Client: The site combines a run of prolines and other nonpolar side chains with a cluster of arginines, so a binder faces both greasy surface and positive charge. The protein is an AsnC family transcriptional regulator.

Target: MPFSSANTNATNSTAQARANEVPQLDEIDRRILTELQGNGRMTNVELASRAGISPPPCLRRVRRLEEAGLIKGYHAETDPQKLGWQIQFFAIVGLDSQRQSVLDAFEQLVGSWEELRECHMIRGGGDFLLKFVARDAAHENRLTEQLTGADNVTRVQTLQTIRTSRVLAGVPI

Starting minibinder: MSMDEKETELWNSAIKKMEEEGITREEALEILKKGAKKAYDLKTEEGREAYDFFVEVSREMLKEWEEERKKKKQ

Computed backbone of the complex, before any changes:
Amino acid sequence: MPFSSANTNATNSTAQARANEVPQLDEIDRRILTELQGNGRMTNVELASRAGISPPPCLRRVRRLEEAGLIKGYHAETDPQKLGWQIQFFAIVGLDSQRQSVLDAFEQLVGSWEELRECHMIRGGGDFLLKFVARDAAHENRLTEQLTGADNVTRVQTLQTIRTSRVLAGVPI
Amino acid sequence: MSMDEKETELWNSAIKKMEEEGITREEALEILKKGAKKAYDLKTEEGREAYDFFVEVSREMLKEWEEERKKKKQ
């Protein structure tokens, strides 16, 4: 399942005047964000110790960062291979139309597929870059056929990963 | 001294009493409340709001601290 509520900040009218600015963060805030990007289950007591303050002001800061939308949520990171997902692949998809209704319909269709983990509208070699997981090669083939048969799809190029050497949570803080 | 530093000194004092004197979480919270009344300007709405938030957060964090201490029991 894709994250359906990942981008809700566009409707926050009170914060709209600051939508294009980096929020004012001090060193303690930056340390909190860094630590939580690496371990979202860290207790507030331990987080405070690492940030060099006590738990009450630390929790106040965490809640402010959450309310401001800098912390969008917390999730477990699971191991796909141990859960039976043997393949990760990407697809570059080209559509025959750029009409918003066609783009929206495609996004809605693939967004209903549990195997879809990322969906990006791109410029360059196609209209969308998708990331999928599959159980095995037969499952990958079925997903590719589903993409190829979807309305308005004219091109599908799959890119299978050979090796993933680095995936990091978050961004530099 | 920043407010974070004042709150940290209050917290450390209350925790020390829990560790050394065996006071309860409820007693530690009362110590934190007394210290916070001196630290915040309760004549202003902003100060009263900050005080109320500190009390609510402190109650939650004392519980978490106790739970973590129990887990470190080997």

Consultant: All structures and binding effects here are computed, not measured. Each variant is made from, and compared with, the best design so far.

Client: What happens with F54L, V57G and M61H, all in binder helix 3?

Consultant: A large predicted loss. The original side chains together cover the target's Asn44, Pro55, Pro56 and Leu59, and the variant has no reliable pose. Thinning that nonpolar cover, with a glycine that can loosen the helix, may be responsible.

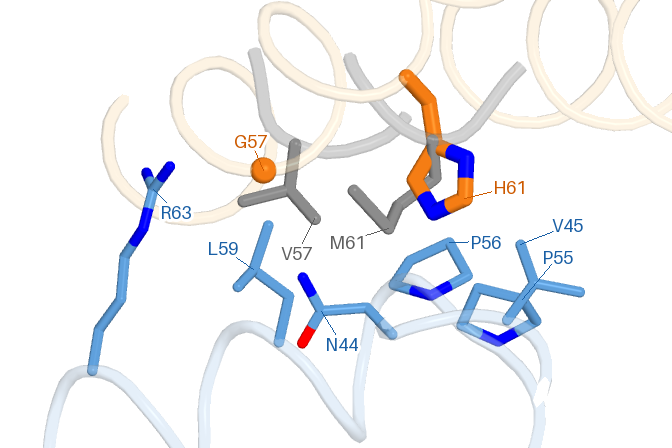
M61H and V57G overlaid on the earlier pose near target Pro55, Pro56 and Leu59, with old side chains gray, new ones orange and target residues blue. Dashes in these pictures mark polar contacts in a single prediction; the description keeps to bonds found in a majority of the models.

Client: And Y40I, in a loop, with E64L and E68P in helix 3?

Consultant: The modelled interface deteriorates, leaving the placement uncertain. Binder Tyr40 only grazes target Arg60, but Glu64 hydrogen-bonds to the backbone of target Asn44 and Val45, and Glu68 to target Thr43. Neither replacement side chain can do that, and proline may distort the helix.

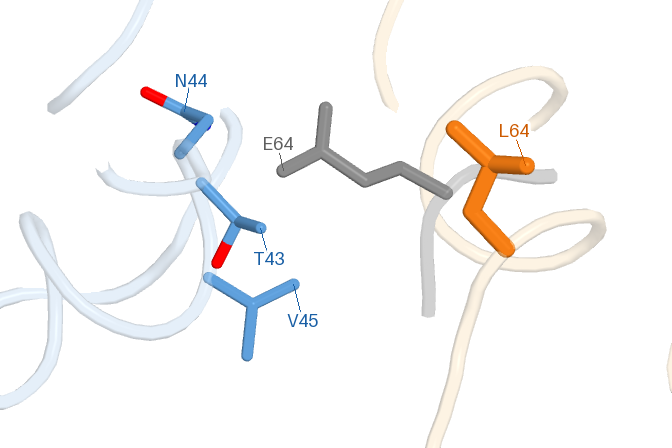
E64L beside target Thr43, Asn44 and Val45.

Client: What about T8F in helix 1, with F54Y and E60V?

Consultant: They are expected to hurt badly. Binder Thr8 hydrogen-bonds to target Ser54, Phe54 rests on target Pro56, and Glu60 forms a salt bridge with target Arg63. Two polar partners disappear, but without a dependable pose the blame cannot be divided.

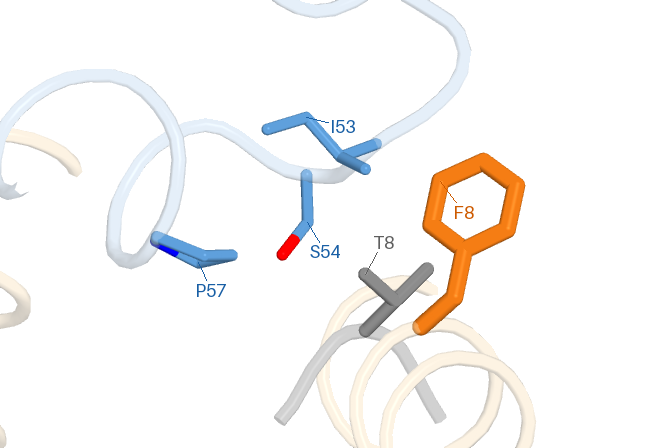
T8F overlaid on the earlier pose near target Ile53, Ser54 and Pro57.

Client: F53L, E64D and E68L?

Consultant: A predicted loss, with no settled binding geometry. Binder Phe53 lies against target Arg60, a neighbour that suits an aromatic ring. Leucine lacks that ring, aspartate may fall short of the target backbone, and Leu68 cannot hydrogen-bond to target Thr43.

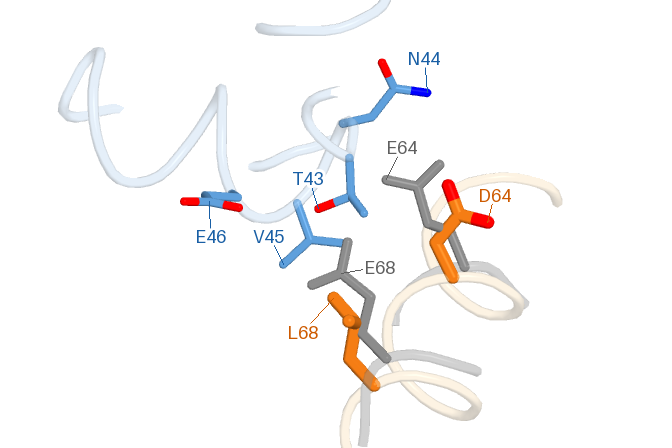
E64D and E68L near target Thr43, Asn44 and Val45.

Client: How do F54N, E60V and E64A fare?

Consultant: The modelled interface deteriorates, and the new contacts are unclear. The binder gives up a ring on target Pro56, a charge near target Arg63 and hydrogen bonds to the target backbone. Any of these could matter.

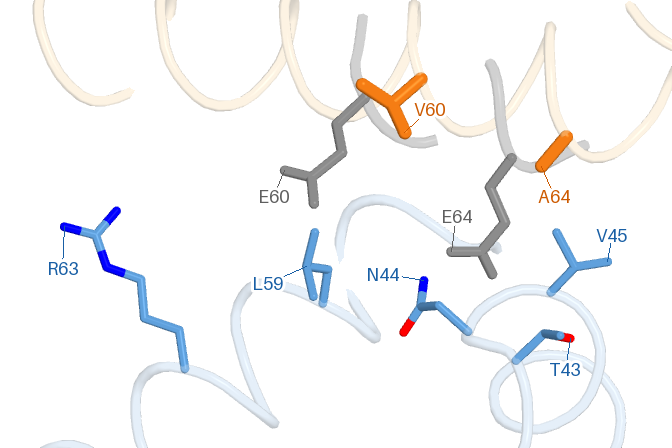
E64A and E60V with target Asn44, Val45 and Arg63.

Client: And E64H alone?

Consultant: It is expected to hurt, and yields no trustworthy pose. Glutamate fits against target Thr43, Asn44 and Val45, where a rigid imidazole ring may be awkward to accommodate.

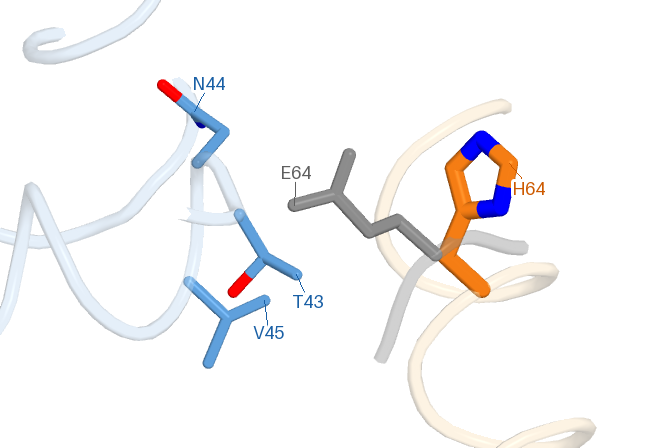
E64H next to target Thr43, Asn44 and Val45.

Client: What do T8N, E64Q and E68M do?

Consultant: Together they bring a predicted loss. All three alter hydrogen-bonding partners of the target, at its Ser54, Asn44, Val45 and Thr43. The amides can still form such bonds and methionine hardly can, but the pose is too uncertain to show which survive.

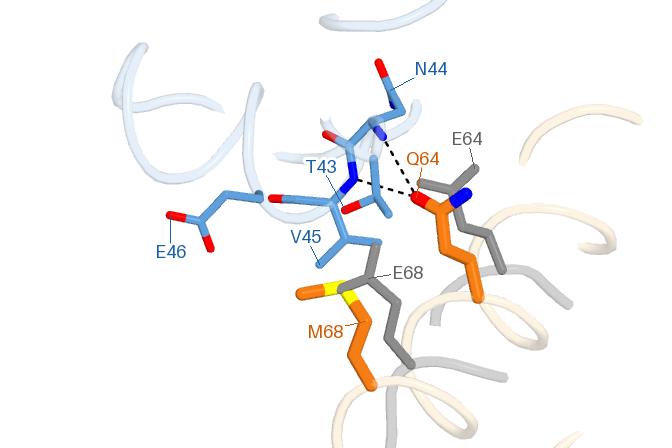
E64Q and E68M near target Thr43, Asn44 and Val45.

Client: E60Q by itself?

Consultant: The modelled interface deteriorates, with no firm placement. Glutamine keeps glutamate's size but drops its charge, which suggests that negative charge is useful near target Arg63.

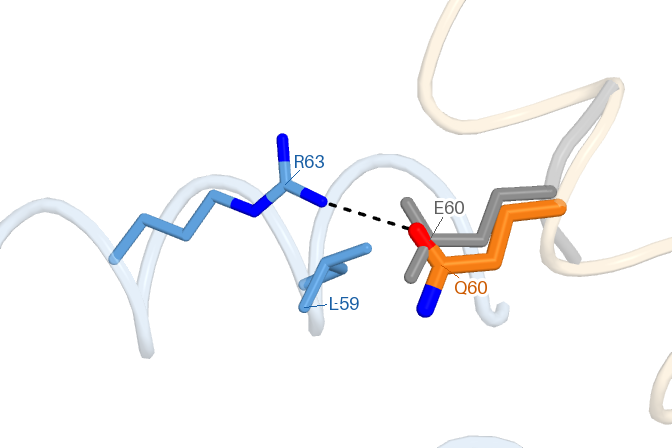
E60Q with target Leu59 and Arg63.

Client: How about E64V?

Consultant: The prediction is essentially unchanged, so Glu64 stays. Valine gives up the backbone hydrogen bonds and touches only target Val45. Elsewhere, binder Thr8, Phe53 and Met61 pick up target Ile53, Leu59 and Val45 respectively, while the Glu60 bridge and Met61's contact with target Leu59 vanish. New packing may offset the lost bonds.

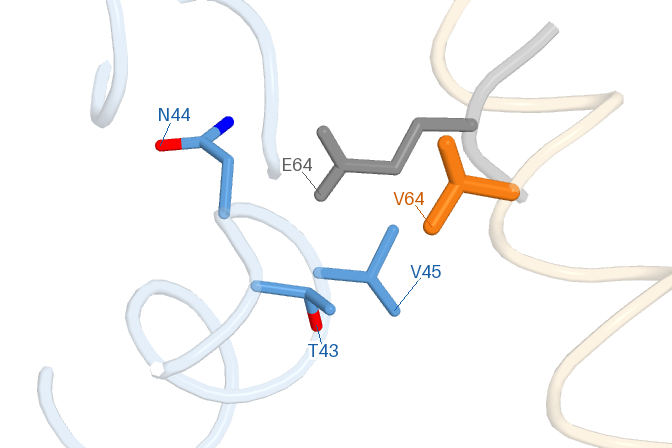
E64V beside target Thr43, Asn44 and Val45.

Client: And E60D?

Consultant: No appreciable predicted change, and Glu60 is retained. The shorter aspartate loses the bridge to target Arg63 and makes no lasting contact. Given the glutamine result, the charge may count for more than the direct pairing.

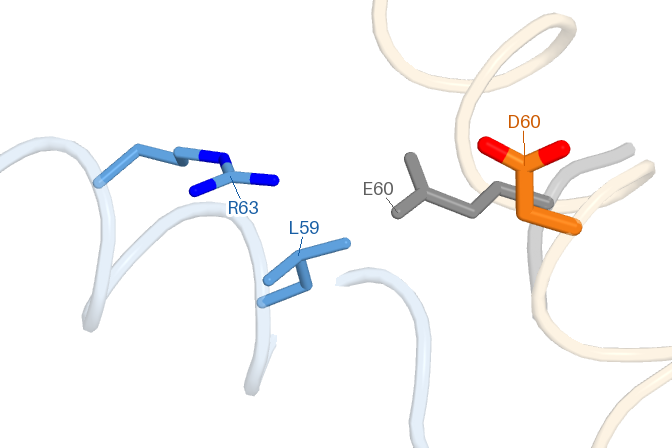
E60D with target Leu59 and Arg63.

Client: What about E60Y?

Consultant: That is expected to hurt. A neutral ring replaces the acid facing target Arg63, and no convincing pose emerges. This again fits a preference for negative charge.

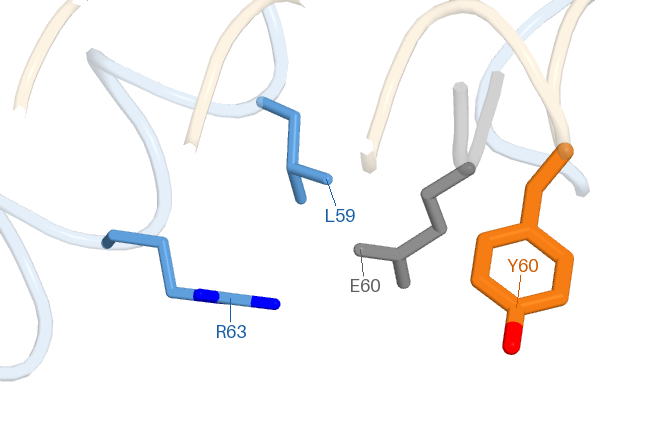
E60Y near target Leu59 and Arg63.

Client: E7W in helix 1, with F53W and E68T?

Consultant: A predicted loss, with the geometry unresolved. Binder Glu7 touches target Pro57 and pairs with target Arg60, which Phe53 also contacts. Two tryptophans could crowd that arginine while removing a counter-charge, and threonine may not reach target Thr43.

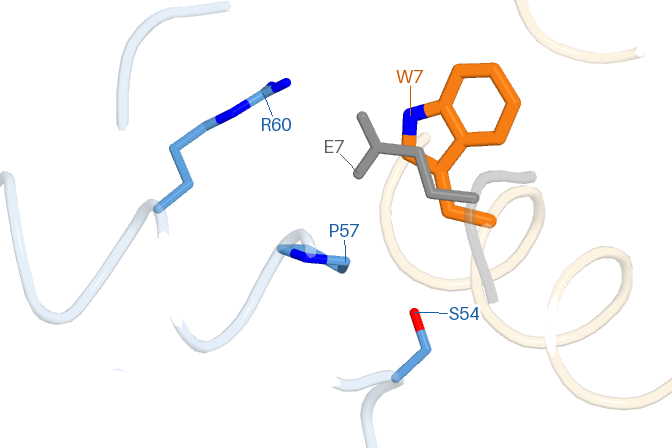
E7W beside target Ser54, Pro57 and Arg60.

Client: What does M61F do?

Consultant: The modelled interface deteriorates. Flexible methionine nestles among target Asn44, Pro55 and Leu59. A stiff ring may not fit there, although the doubtful pose cannot confirm a clash.

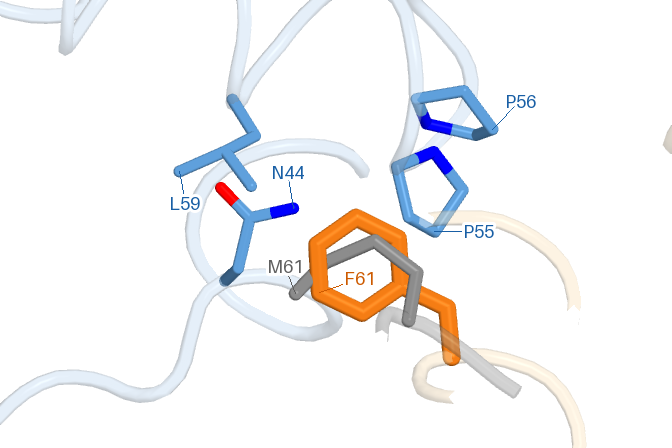
M61F among target Asn44, Pro55, Pro56 and Leu59.

Client: And D4E and T8N in helix 1, with A50N in helix 3?

Consultant: A predicted gain, and all three are carried forward. Like aspartate, Glu4 touches target Pro57 and pairs with target Arg61, but it loses target Arg60. Asn8 keeps the hydrogen bonds to target Ser54 and packs against target Ile53 instead. Position 50 has no steady contact before or after. Binder Met61 and Glu64 lose packing on target Leu59 and Asn44 respectively. These contacts do not explain the gain, and no single substitution can claim it.

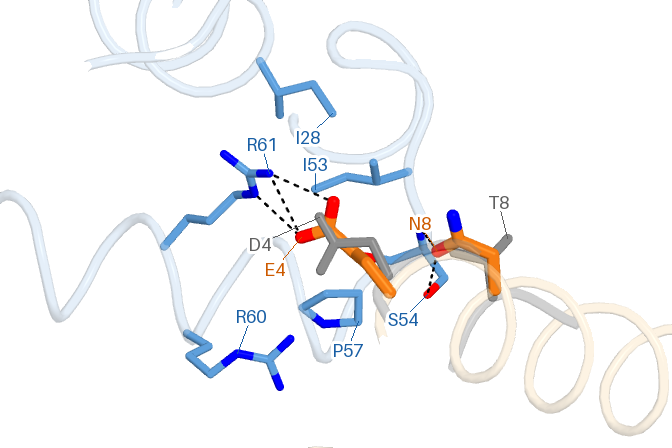
D4E and T8N with target Ile53, Ser54, Pro57, Arg60 and Arg61.

Client: What about W11V in helix 1, with V57W and W65R in helix 3?

Consultant: The modelled interface deteriorates sharply, and no credible pose remains. Binder Trp11 spans target Ser54, Pro55 and Pro56, and Trp65 covers target Val45. Removing both rings probably strips away nonpolar packing, while a new one at 57 may crowd target Pro56 and Leu59.

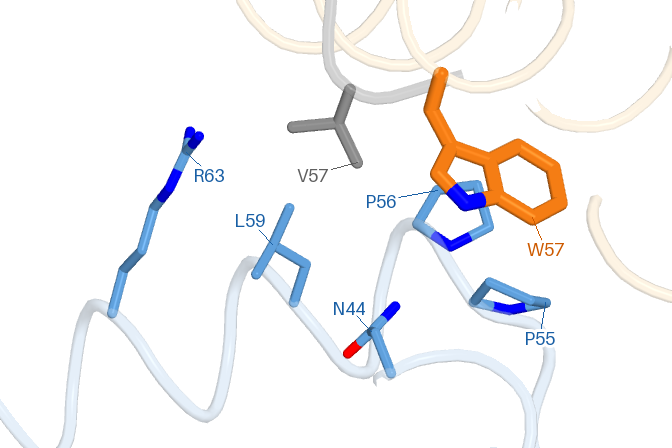
V57W near target Pro55, Pro56 and Leu59.

Client: V57F, E60K and E68Q?

Consultant: They are expected to hurt. Phe57 keeps valine's contacts and adds target Arg60, Gln68 preserves the bond to target Thr43, and binder Met61 and Glu64 gain packing. But where Glu60 now has no steady contact, lysine puts positive charge near target Arg63. Repulsion plausibly outweighs the extra contacts, though it is not isolated here.

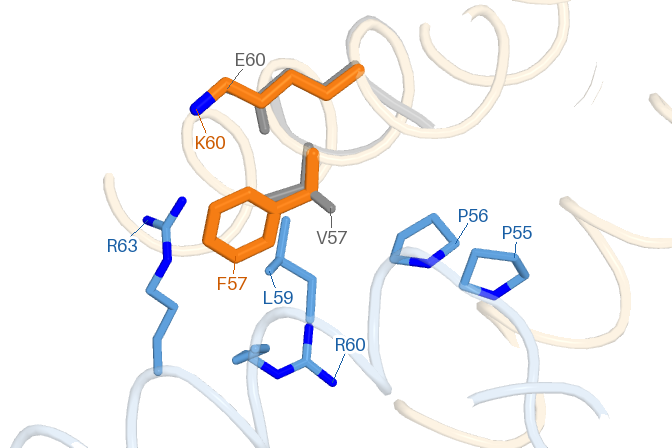
V57F and E60K with target Pro56, Leu59, Arg60 and Arg63.

Client: And V57A?

Consultant: The modelled interface improves, making this the best design so far. Alanine still touches target Pro56 but releases target Leu59, and binder Glu4 regains its bridge to target Arg60. A smaller, helix-friendly residue may let the binder seat more comfortably.

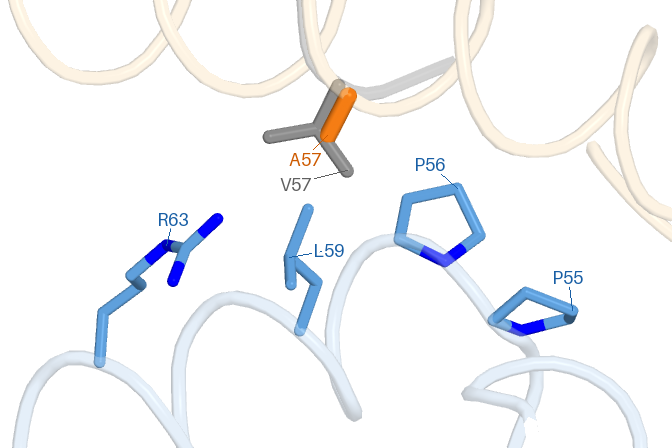
V57A beside target Pro55, Pro56 and Leu59.

Client: What happens with E4F, A57V and E68K?

Consultant: A large predicted loss, without a reliable pose. Phenylalanine cannot keep Glu4's bridges to target Arg60 and Arg61, valine undoes the helpful trimming at target Pro56, and lysine reverses the charge beside target Thr43. All three may contribute.

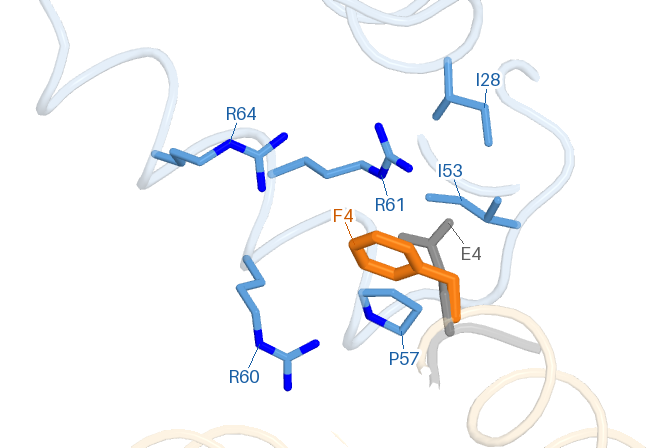
E4F near target Pro57, Arg60 and Arg61.

Client: Which design is best overall?

Consultant: The one carrying D4E, T8N, A50N and V57A, a large predicted gain over the start, with a confidently modelled interface.

Final design: MSMEEKENELWNSAIKKMEEEGITREEALEILKKGAKKAYDLKTEEGRENYDFFVEASREMLKEWEEERKKKKQ

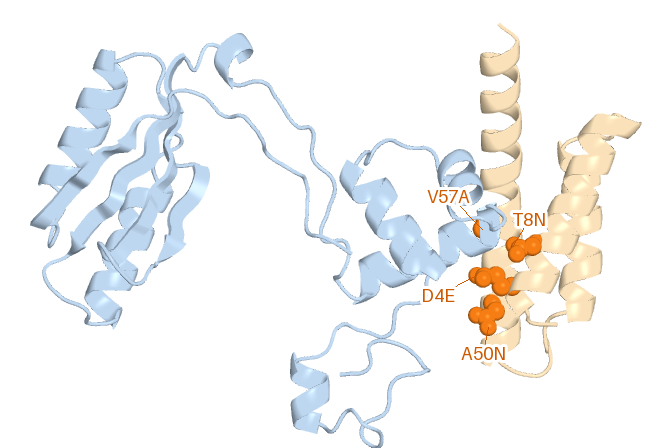
The final complex, with the target pale blue, the binder pale orange and side chains that differ from the start as orange spheres.

Client: So what does this target want from a binder?

Consultant: The predictions favor a nonpolar centre with acidic, hydrogen-bonding edges. Binder Trp11, Phe54, a small Ala57 and a flexible Met61 cover target Pro55 and Pro56. Phe53 lies against target Leu59, Arg60 and Arg63, and Trp65 against target Val45. Acids at binder positions 4 and 7 meet target Arg60 and Arg61, and a small polar residue at 8 bonds to target Ser54. Glu64 and Glu68 hold the target's Thr43 to Val45 stretch, though valine is tolerated at 64.

They favor keeping position 60 acidic, even without a steady bridge, and avoiding phenylalanine at 61 and histidine at 64. Removing the aromatic rings or the acids at 4 and 7 also looks risky, but that evidence comes only from combined substitutions.